Target: plasmid pRiA4b Orf3-like domain-containing protein, from Flavobacteriales.

Target sequence: MVIKFRILLDTEKNVFRDIEIEDSQTFEALHYSILDAFEWEADEMASFYASNEDWEKGDEIPLMDIQEEFGPKSLKIMSQIKLSDLINEVGQKYIYVFDFLLMWCFYVDVLEIKAAEEGIDYPQLTMIYGDVPNRTEKAPVDFSGEKDESTLDDEEDNEDDDDFNFDDLINN

Starting minibinder sequence: QDESLRRRRRRRIYRSLFPYGLKKLTLYLLYENRNNGISPEEIVKIVMEVARKNWPDFLDDVDEDDIEEFIKKVLKKAQ

Predicted structure:
């Protein structure tokens, strides 16, 4: 099967690419396909995060497990997971982060799952919209005028998601 | 309206990523400098400089001593 992804770069203007890739390929292959589509070199750290309709960060699929170099076993990495291992329906979402200094975020959306077409070389870039920014010049995102949701008053009975979750990251 | 909702979603996403970014940078610096003996104090200094430059709004929301403690715990576990 072939998966059609829409890859939206998190910038002020709409910038996206559509990529078709065989589901027998790994998340590492998707990582390279994304950067090729945006004309960026694959020379920085990267991760996928499973996500949902609200774009909440879920389980991480890192490009490299640096923690393995210093101790106990950690997460499966992109090269160890086929797309078909985790992706089986339209509307599944991932957050892809490239460069953890600048945190270039991409919204990854599964638009279509279909049979491979004869005579087509996959992966294939099928849509180009918007100009790709300079990857070294990311302006800090301004959050100074933004506040938490006002719904934390009455209907929220826990606030755990508002805290930075440092302790969990120590043990993993 | 839509712009306000989009900014709140972006803040939530980046806020959830920030501790992961700190951990990854910390481990990367330890790995890249494994043969030249970088001190934990120097790694903390570099990580905090990157955070202040790129993510000042999040540093206003958290005690920098807590971030320093986190970085030191990551380094201690890696040894």
């Amino acid at each position: 099967m072939v998966i059609k992804f829409r890859i939206l770069l998190d910038t002020e203007k709409n910038v996206f690419r559509d990529i078709e890739i065989e589901d027998s390929q790994t998340f590492e292959a998707l990582h390279y396909s994304i950067l090729d589509a945006f004309e960026w070199e694959a020379d920085e750290m990267a991760s996928f995060y499973a996500s949902n309709e609200d774009w909440e960060k879920g389980d991480e699929i890192p490009l490299m497990d640096i923690q393995e170099e210093f101790g106990p076993k950690s997460l499966k990495i992109m090269s160890q997971i086929k797309l078909s291992d985790l992706i089986n329906e339209v509307g599944q979402k991932y957050i892809y982060v490239f460069d953890f200094l600048l945190m270039w975020c991409f919204y990854v959306d599964v638009l279509e799952i279909k049979a491979a077409e004869e005579g087509i070389d996959y992966p294939q870039l099928t849509m180009i919209y918007g100009d790709v920014p300079n990857r070294t010049e990311k302006a800090p995102v301004d959050f100074s005028g933004e506040k938490d949701e006002s719904t934390l008053d009455d209907e929220e009975d826990n606030e755990d998601d508002d805290d930075f979750n440092f302790d969990d990251l120590i043990n993993n | 309206q839509d712009e306000s909702l989009r900014r709140r979603r972006r803040r939530r996403i980046y806020r959830s990523l920030f501790p992961y970014g700190l951990k990854k940078l910390t481990l990367y610096l330890l790995y890249e400098n494994r043969n030249n003996g970088i001190s934990p104090e120097e790694i903390v200094k570099i990580v905090m400089e990157v955070a202040r430059k790129n993510w000042p709004d999040f540093l206003d929301d958290v005690d920098e001593d807590d971030i320093e403690e986190f970085i030191k715990k990551v380094l201690k576990k890696a040894q």

All structures and outcomes here came from computation rather than measurement.

## Design 1: positions 7, 18 and 61

Relative to the starting design, p.Arg7Glu, p.Phe18Leu and p.Asp61Lys together gave an equivalent predicted binder. In helix 1, Glu7 lost the arginine's faint contacts with target Phe143 and Glu146, while Leu18 lay against target Met103 and Phe143 instead of Phe164. Position 61, in helix 3, also went from grazing target Phe164 to resting on Phe143. The contacts seemed merely redistributed, and the starting design remained the running best.

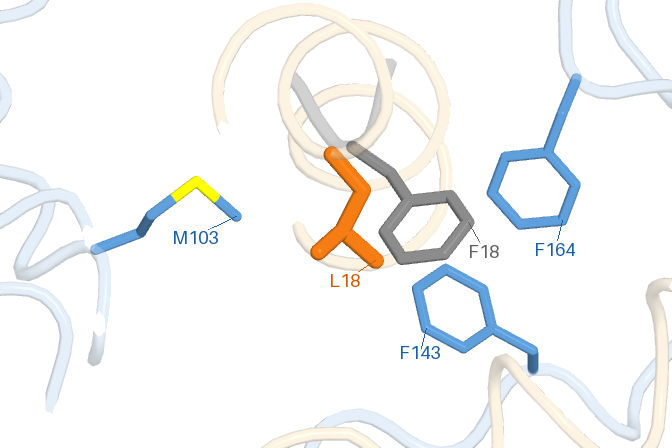
The p.Phe18Leu site, with the old side chain gray, the new one orange, and target Met103, Phe143 and Phe164 blue. In every panel, a dashed line is a polar contact in that particular model; some don't hold up in repeat predictions, and the text doesn't count them.

## Design 2: position 61

With p.Asp61Glu, the modelled complex stayed about as stable as before. The longer side chain kept its negative charge and, like the aspartate, only brushed target Phe164, which probably explained the indifference. The mutation was not kept.

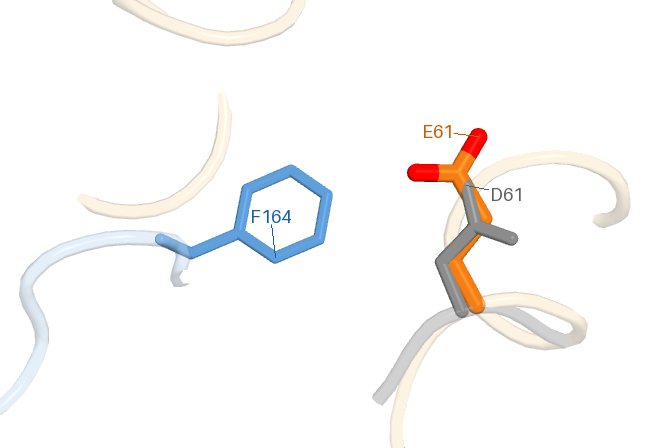
The p.Asp61Glu site beside target Phe164.

## Design 3: position 4

Once p.Ser4Thr was in the sequence, predicted affinity was essentially unchanged. Near the start of helix 1, either small hydroxyl side chain scarcely reached target Glu146, so the extra methyl group apparently had little to engage. The binder kept Ser4.

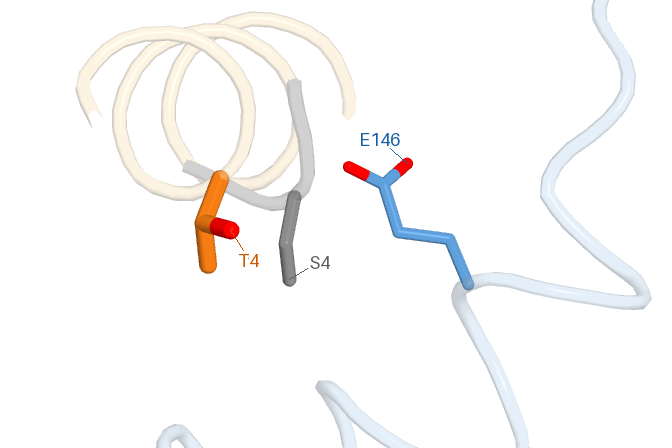
The p.Ser4Thr site with target Glu146.

## Design 4: position 23

As long as it carried p.Lys23Asp, the binder was predicted to fall far short of the running best. Lys23, in helix 1, had lain against target Leu169 and hydrogen-bonded to the backbone of Leu169 and Asn172. Aspartate only skimmed target Gln67. It is too short to copy that packing and cannot donate those bonds, and its charge probably suited the target's acidic C-terminal stretch poorly. Lys23 stayed.

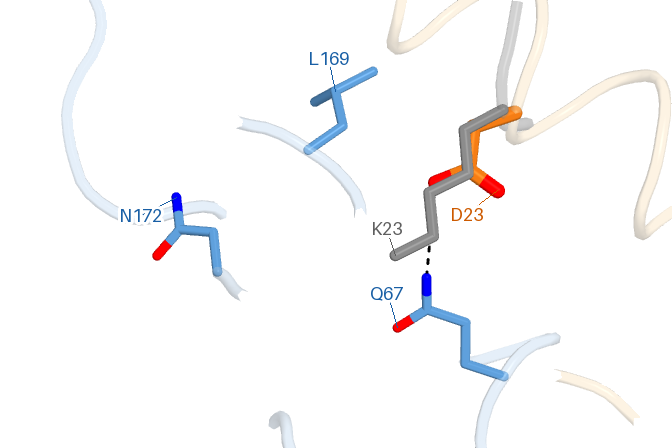
The p.Lys23Asp site with target Gln67, Leu169 and Asn172.

## Design 5: position 16

Compared with the running best, p.Ser16His made a poorer predicted binder. Ser16, in helix 1, had fitted against target Lys57, whereas histidine made only a glancing contact with target Asp161. Binder Arg10 and Phe18 also lost their packing against target Val141 and Phe164, respectively. The ring may have been too bulky for the serine's place, and it was dropped.

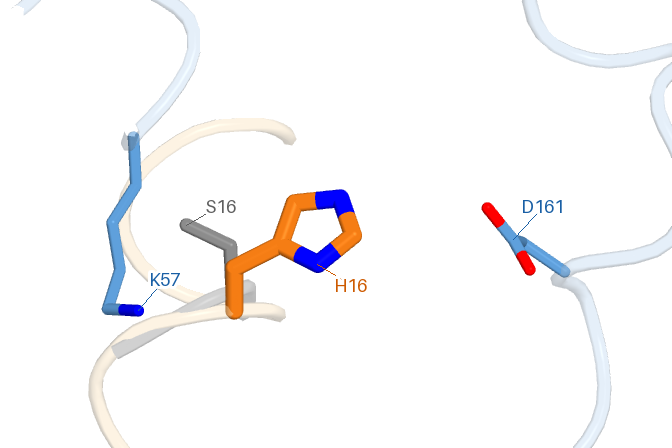
The p.Ser16His site with target Lys57 and Asp161.

## Design 6: position 11

Owing to p.Arg11Ala, the modelled complex strengthened, and this design became the running best. Alanine preserved the arginine's packing against target Phe143. Elsewhere on helix 1, Arg15 gained contact with that ring, Leu17 met target Met103, and Tyr14 hydrogen-bonded to the Met103 backbone. Some contacts went, including binder Tyr28 with target Met45. Trimming a long side chain from an arginine-crowded stretch may have let the helix settle better.

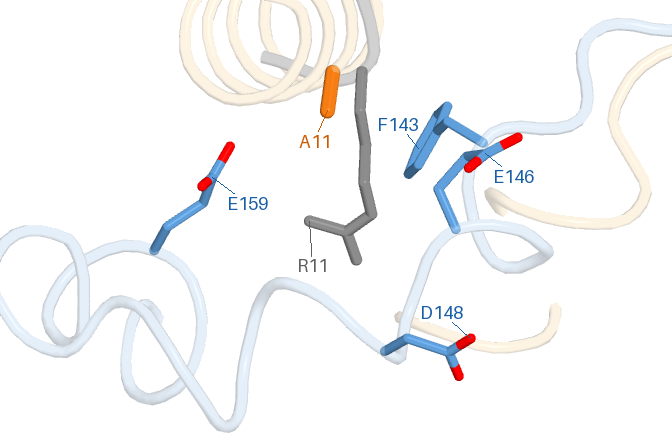
The p.Arg11Ala site with target Phe143, Glu146, Asp148 and Glu159.

## Design 7: positions 17, 27 and 55

Once p.Leu17Arg, p.Leu27Glu and p.Trp55Phe were introduced, predicted affinity was far lower. In helix 1, Leu17 had sat among target Tyr49, Lys57, Val97 and Met103, and Leu27 against target Ile66, Gln67 and Phe70. The binder's loop residue Trp55 had covered target Leu101 and Met103 and bonded to the Leu101 backbone.

The mutant could not be placed reliably on the target, so its contacts were unknown. Putting charges into largely hydrophobic patches was a plausible cause, but no single mutation could be blamed. All were discarded.

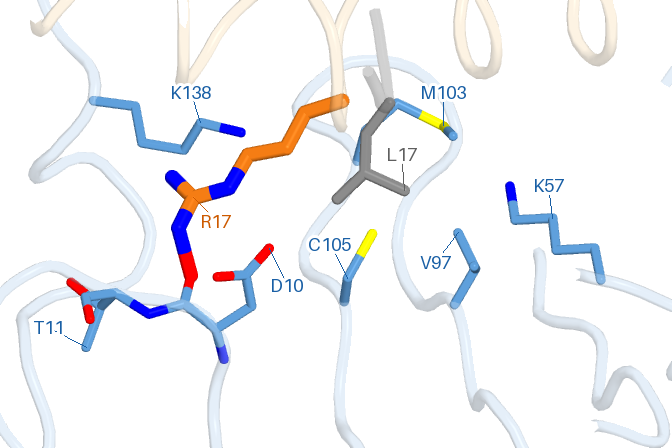
The p.Leu17Arg site, with target residues including Lys57, Val97 and Met103.

## Design 8: positions 7, 60 and 77

With p.Arg7Asn, p.Asp60Lys and p.Lys77Arg included, the binder was expected to underperform the running best. Arg7 had by now formed salt bridges with target Glu146 and Glu149, which neutral asparagine lost. Lys60, in helix 3, gave up a marginal contact with target Ser144. Arg77, in helix 4, kept the lysine's hold on target Ile170 and added packing and a hydrogen bond with Asn171. The lost salt bridges may have outweighed that gain, although the mutations were not tested separately. None was kept.

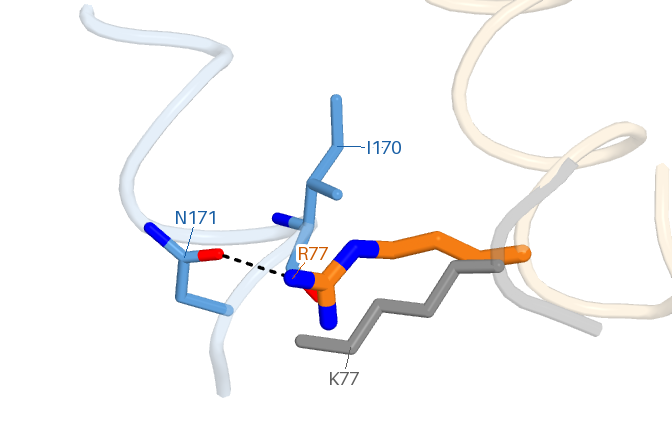
The p.Lys77Arg site with target Ile170 and Asn171.

## Design 9: position 54

Relative to the running best, p.Asn54Arg produced a comparable predicted binder. Asn54, in helix 2, had only skirted target Leu101, Leu102, Pro140 and Val141. Arginine lay against Leu102 and hydrogen-bonded to the target backbone at Lys138 and Ala139, while its own backbone paired with Val141. Losses elsewhere, including the bond from binder Trp55 to target Leu101, may have offset these gains. The running best stood.

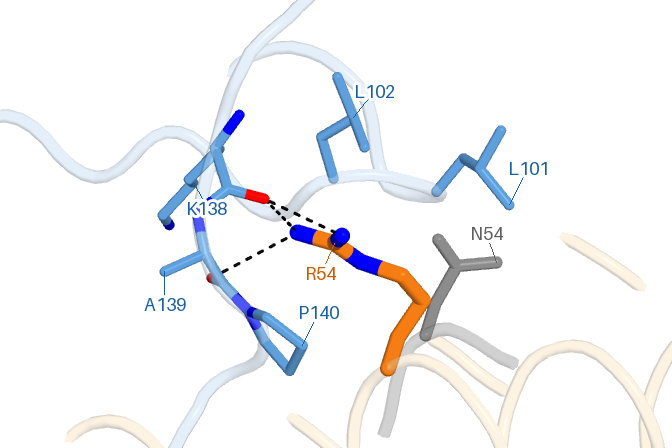
The p.Asn54Arg site, with target residues including Leu102, Lys138 and Ala139.

## Design 10: positions 7, 54 and 62

Owing to p.Arg7Asn, p.Asn54Val and p.Val62Leu together, the computed complex weakened greatly. Asn7 again forfeited the salt bridges to target Glu146 and Glu149, while Val54 settled against target Leu101. In a binder loop, Leu62 held target Phe164 but lost the valine's contact with Phe166. Binder Ile13 also came away from target Ile95, and binder Phe18 from target Met103 and Phe143. Both charge pairing and hydrophobic packing seemed to suffer, and the set was rejected.

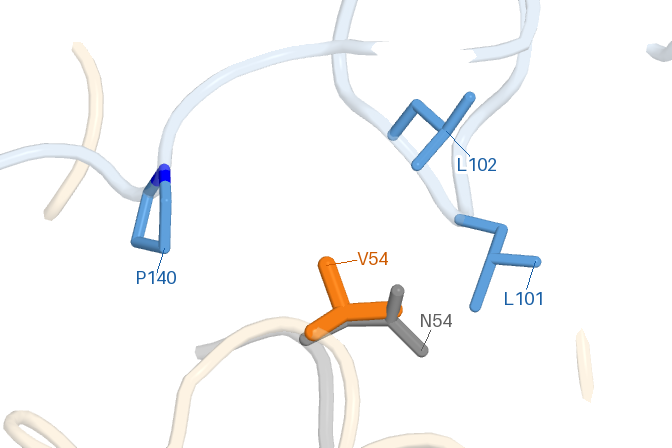
The p.Asn54Val site with target Leu101, Leu102 and Pro140.

## Design 11: positions 13, 54 and 61

Once p.Ile13Leu, p.Asn54Arg and p.Asp61Glu were in place, predicted affinity was higher, and all three joined the running best. Leu13, in helix 1, met target Ile95 and Tyr107 as isoleucine had. Arg54 made only light contacts this time, much like the asparagine, while Glu61 sat more firmly on target Phe143. Binder Arg9 exchanged packing on target Trp55 for a salt bridge with target Asp54.

Arg54 and Glu61 had each been neutral alone, which hinted at Leu13 or a combined effect, but Leu13 was never tried by itself.

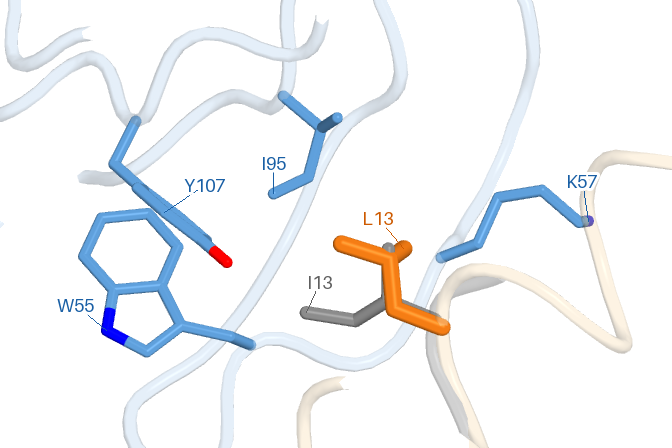
The p.Ile13Leu site with target Trp55, Lys57, Ile95 and Tyr107.

## Design 12: position 10

As long as p.Arg10Tyr was present, the binder was predicted to trail the running best by a wide margin. Arg10, in helix 1, had lain against target Asp10 and formed a salt bridge with it. Tyrosine turned to target Tyr107, and the bridge from binder Arg9 to target Asp54 also disappeared. Aromatic packing apparently could not replace the charge pairing, so Arg10 stayed.

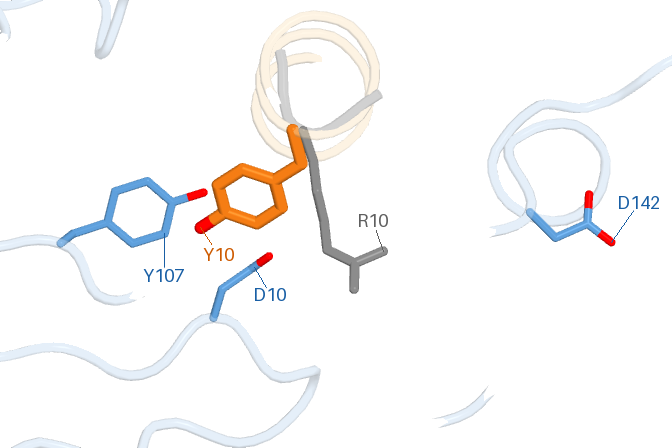
The p.Arg10Tyr site with target Asp10, Tyr107 and Asp142.

## Design 13: position 58

Through p.Phe58Val, the modelled complex grew stronger, and the mutation was carried forward. Valine, in helix 3, still reached target Phe143 and Phe164, as the ring had. Binder Phe18 gained contact with target Phe166, and binder Arg10 and Arg54 gained hydrogen bonds to the target backbone at Asp142 and Ala139, respectively, although binder Tyr14 lost its packing on target Met103. The smaller hydrophobic side chain may have allowed a closer fit nearby.

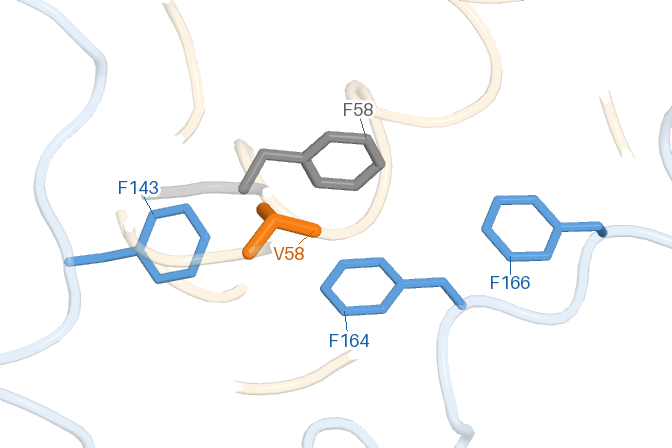
The p.Phe58Val site with target Phe143, Phe164 and Phe166.

## Design 14: position 73

Set against the running best, p.Lys73Arg gave an equivalent predicted binder. Arginine, in helix 4, kept the lysine's contact with target Ile170 and added a salt bridge to Asp167, while binder Tyr31 lost target Ile66. The new ion pair may have barely repaid the cost of shedding water. Lys73 was retained.

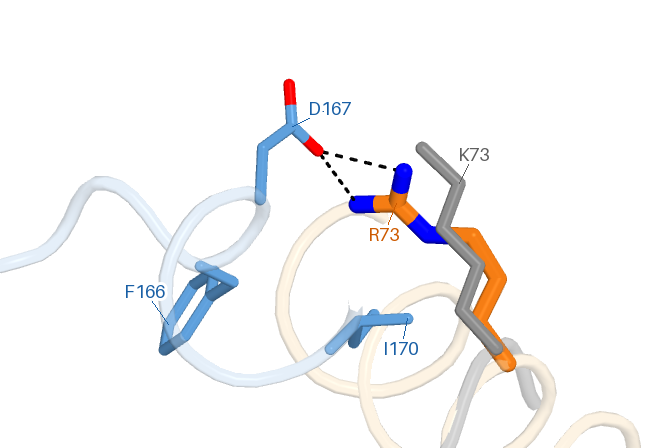
The p.Lys73Arg site with target Phe166, Asp167 and Ile170.

## Design 15: position 10

Owing to p.Arg10Tyr, now tried alongside Val58, the predicted complex weakened sharply. Tyrosine touched both target Asp10 and Tyr107 this time, but lacked the arginine's salt bridge to Asp10 and its bond to the target backbone at Asp142. The lost salt bridge was common to both tyrosine designs, suggesting that this site needed positive charge more than simple contact. The mutation was dropped.

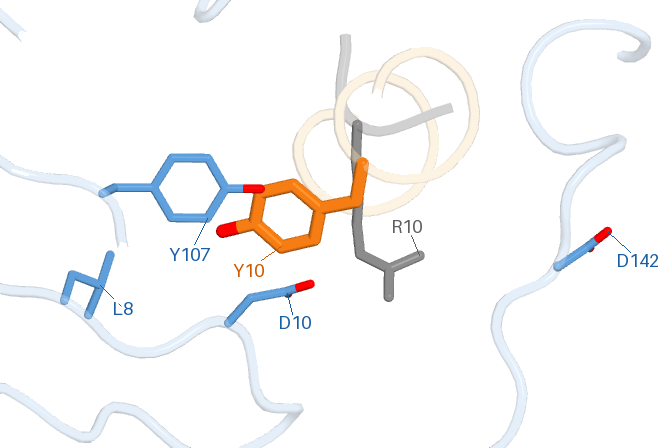
The p.Arg10Tyr site with target Leu8, Asp10, Tyr107 and Asp142.

## The overall best design

Design 13 was the overall best, carrying p.Arg11Ala, p.Ile13Leu, p.Asn54Arg, p.Phe58Val and p.Asp61Glu. It was predicted to bind far better than the starting design, and its interface was modelled with confidence.

Final sequence: QDESLRRRRRARLYRSLFPYGLKKLTLYLLYENRNNGISPEEIVKIVMEVARKRWPDVLDEVDEDDIEEFIKKVLKKAQ

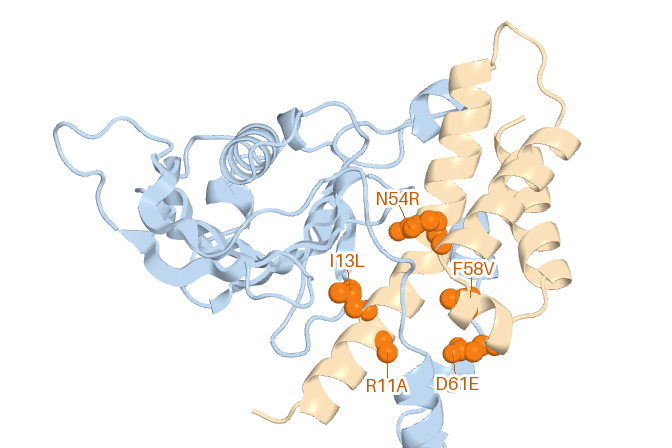
The whole final complex, with the target pale blue, the binder pale orange and the side chains that differ from the start as orange spheres.

## What the predictions favored

Binder helix 1 carried most of the interface. The predictions favored long, positive side chains at Arg10, facing target Asp10, and at Lys23, reaching the target backbone at Leu169. Combined mutations suggested, less firmly, keeping Arg7 near target Glu146 and leucines at positions 13, 17 and 27 against the target's hydrophobic patches around Ile95, Val97 and Phe70.

Small side chains were preferred at binder Ala11, Ser16 and Val58. Val58, with binder Phe18, Pro19 and Val62, offered a nonpolar surface to the target's Phe143, Phe164 and Phe166.

The changes to avoid in the binder were tyrosine at 10, histidine at 16, aspartate at 23 and, probably, charges at 17 and 27. Conservative swaps at positions 4, 61 and 73 made little difference alone, and extra polar contacts from Arg54 or Arg73 did not by themselves raise predicted affinity.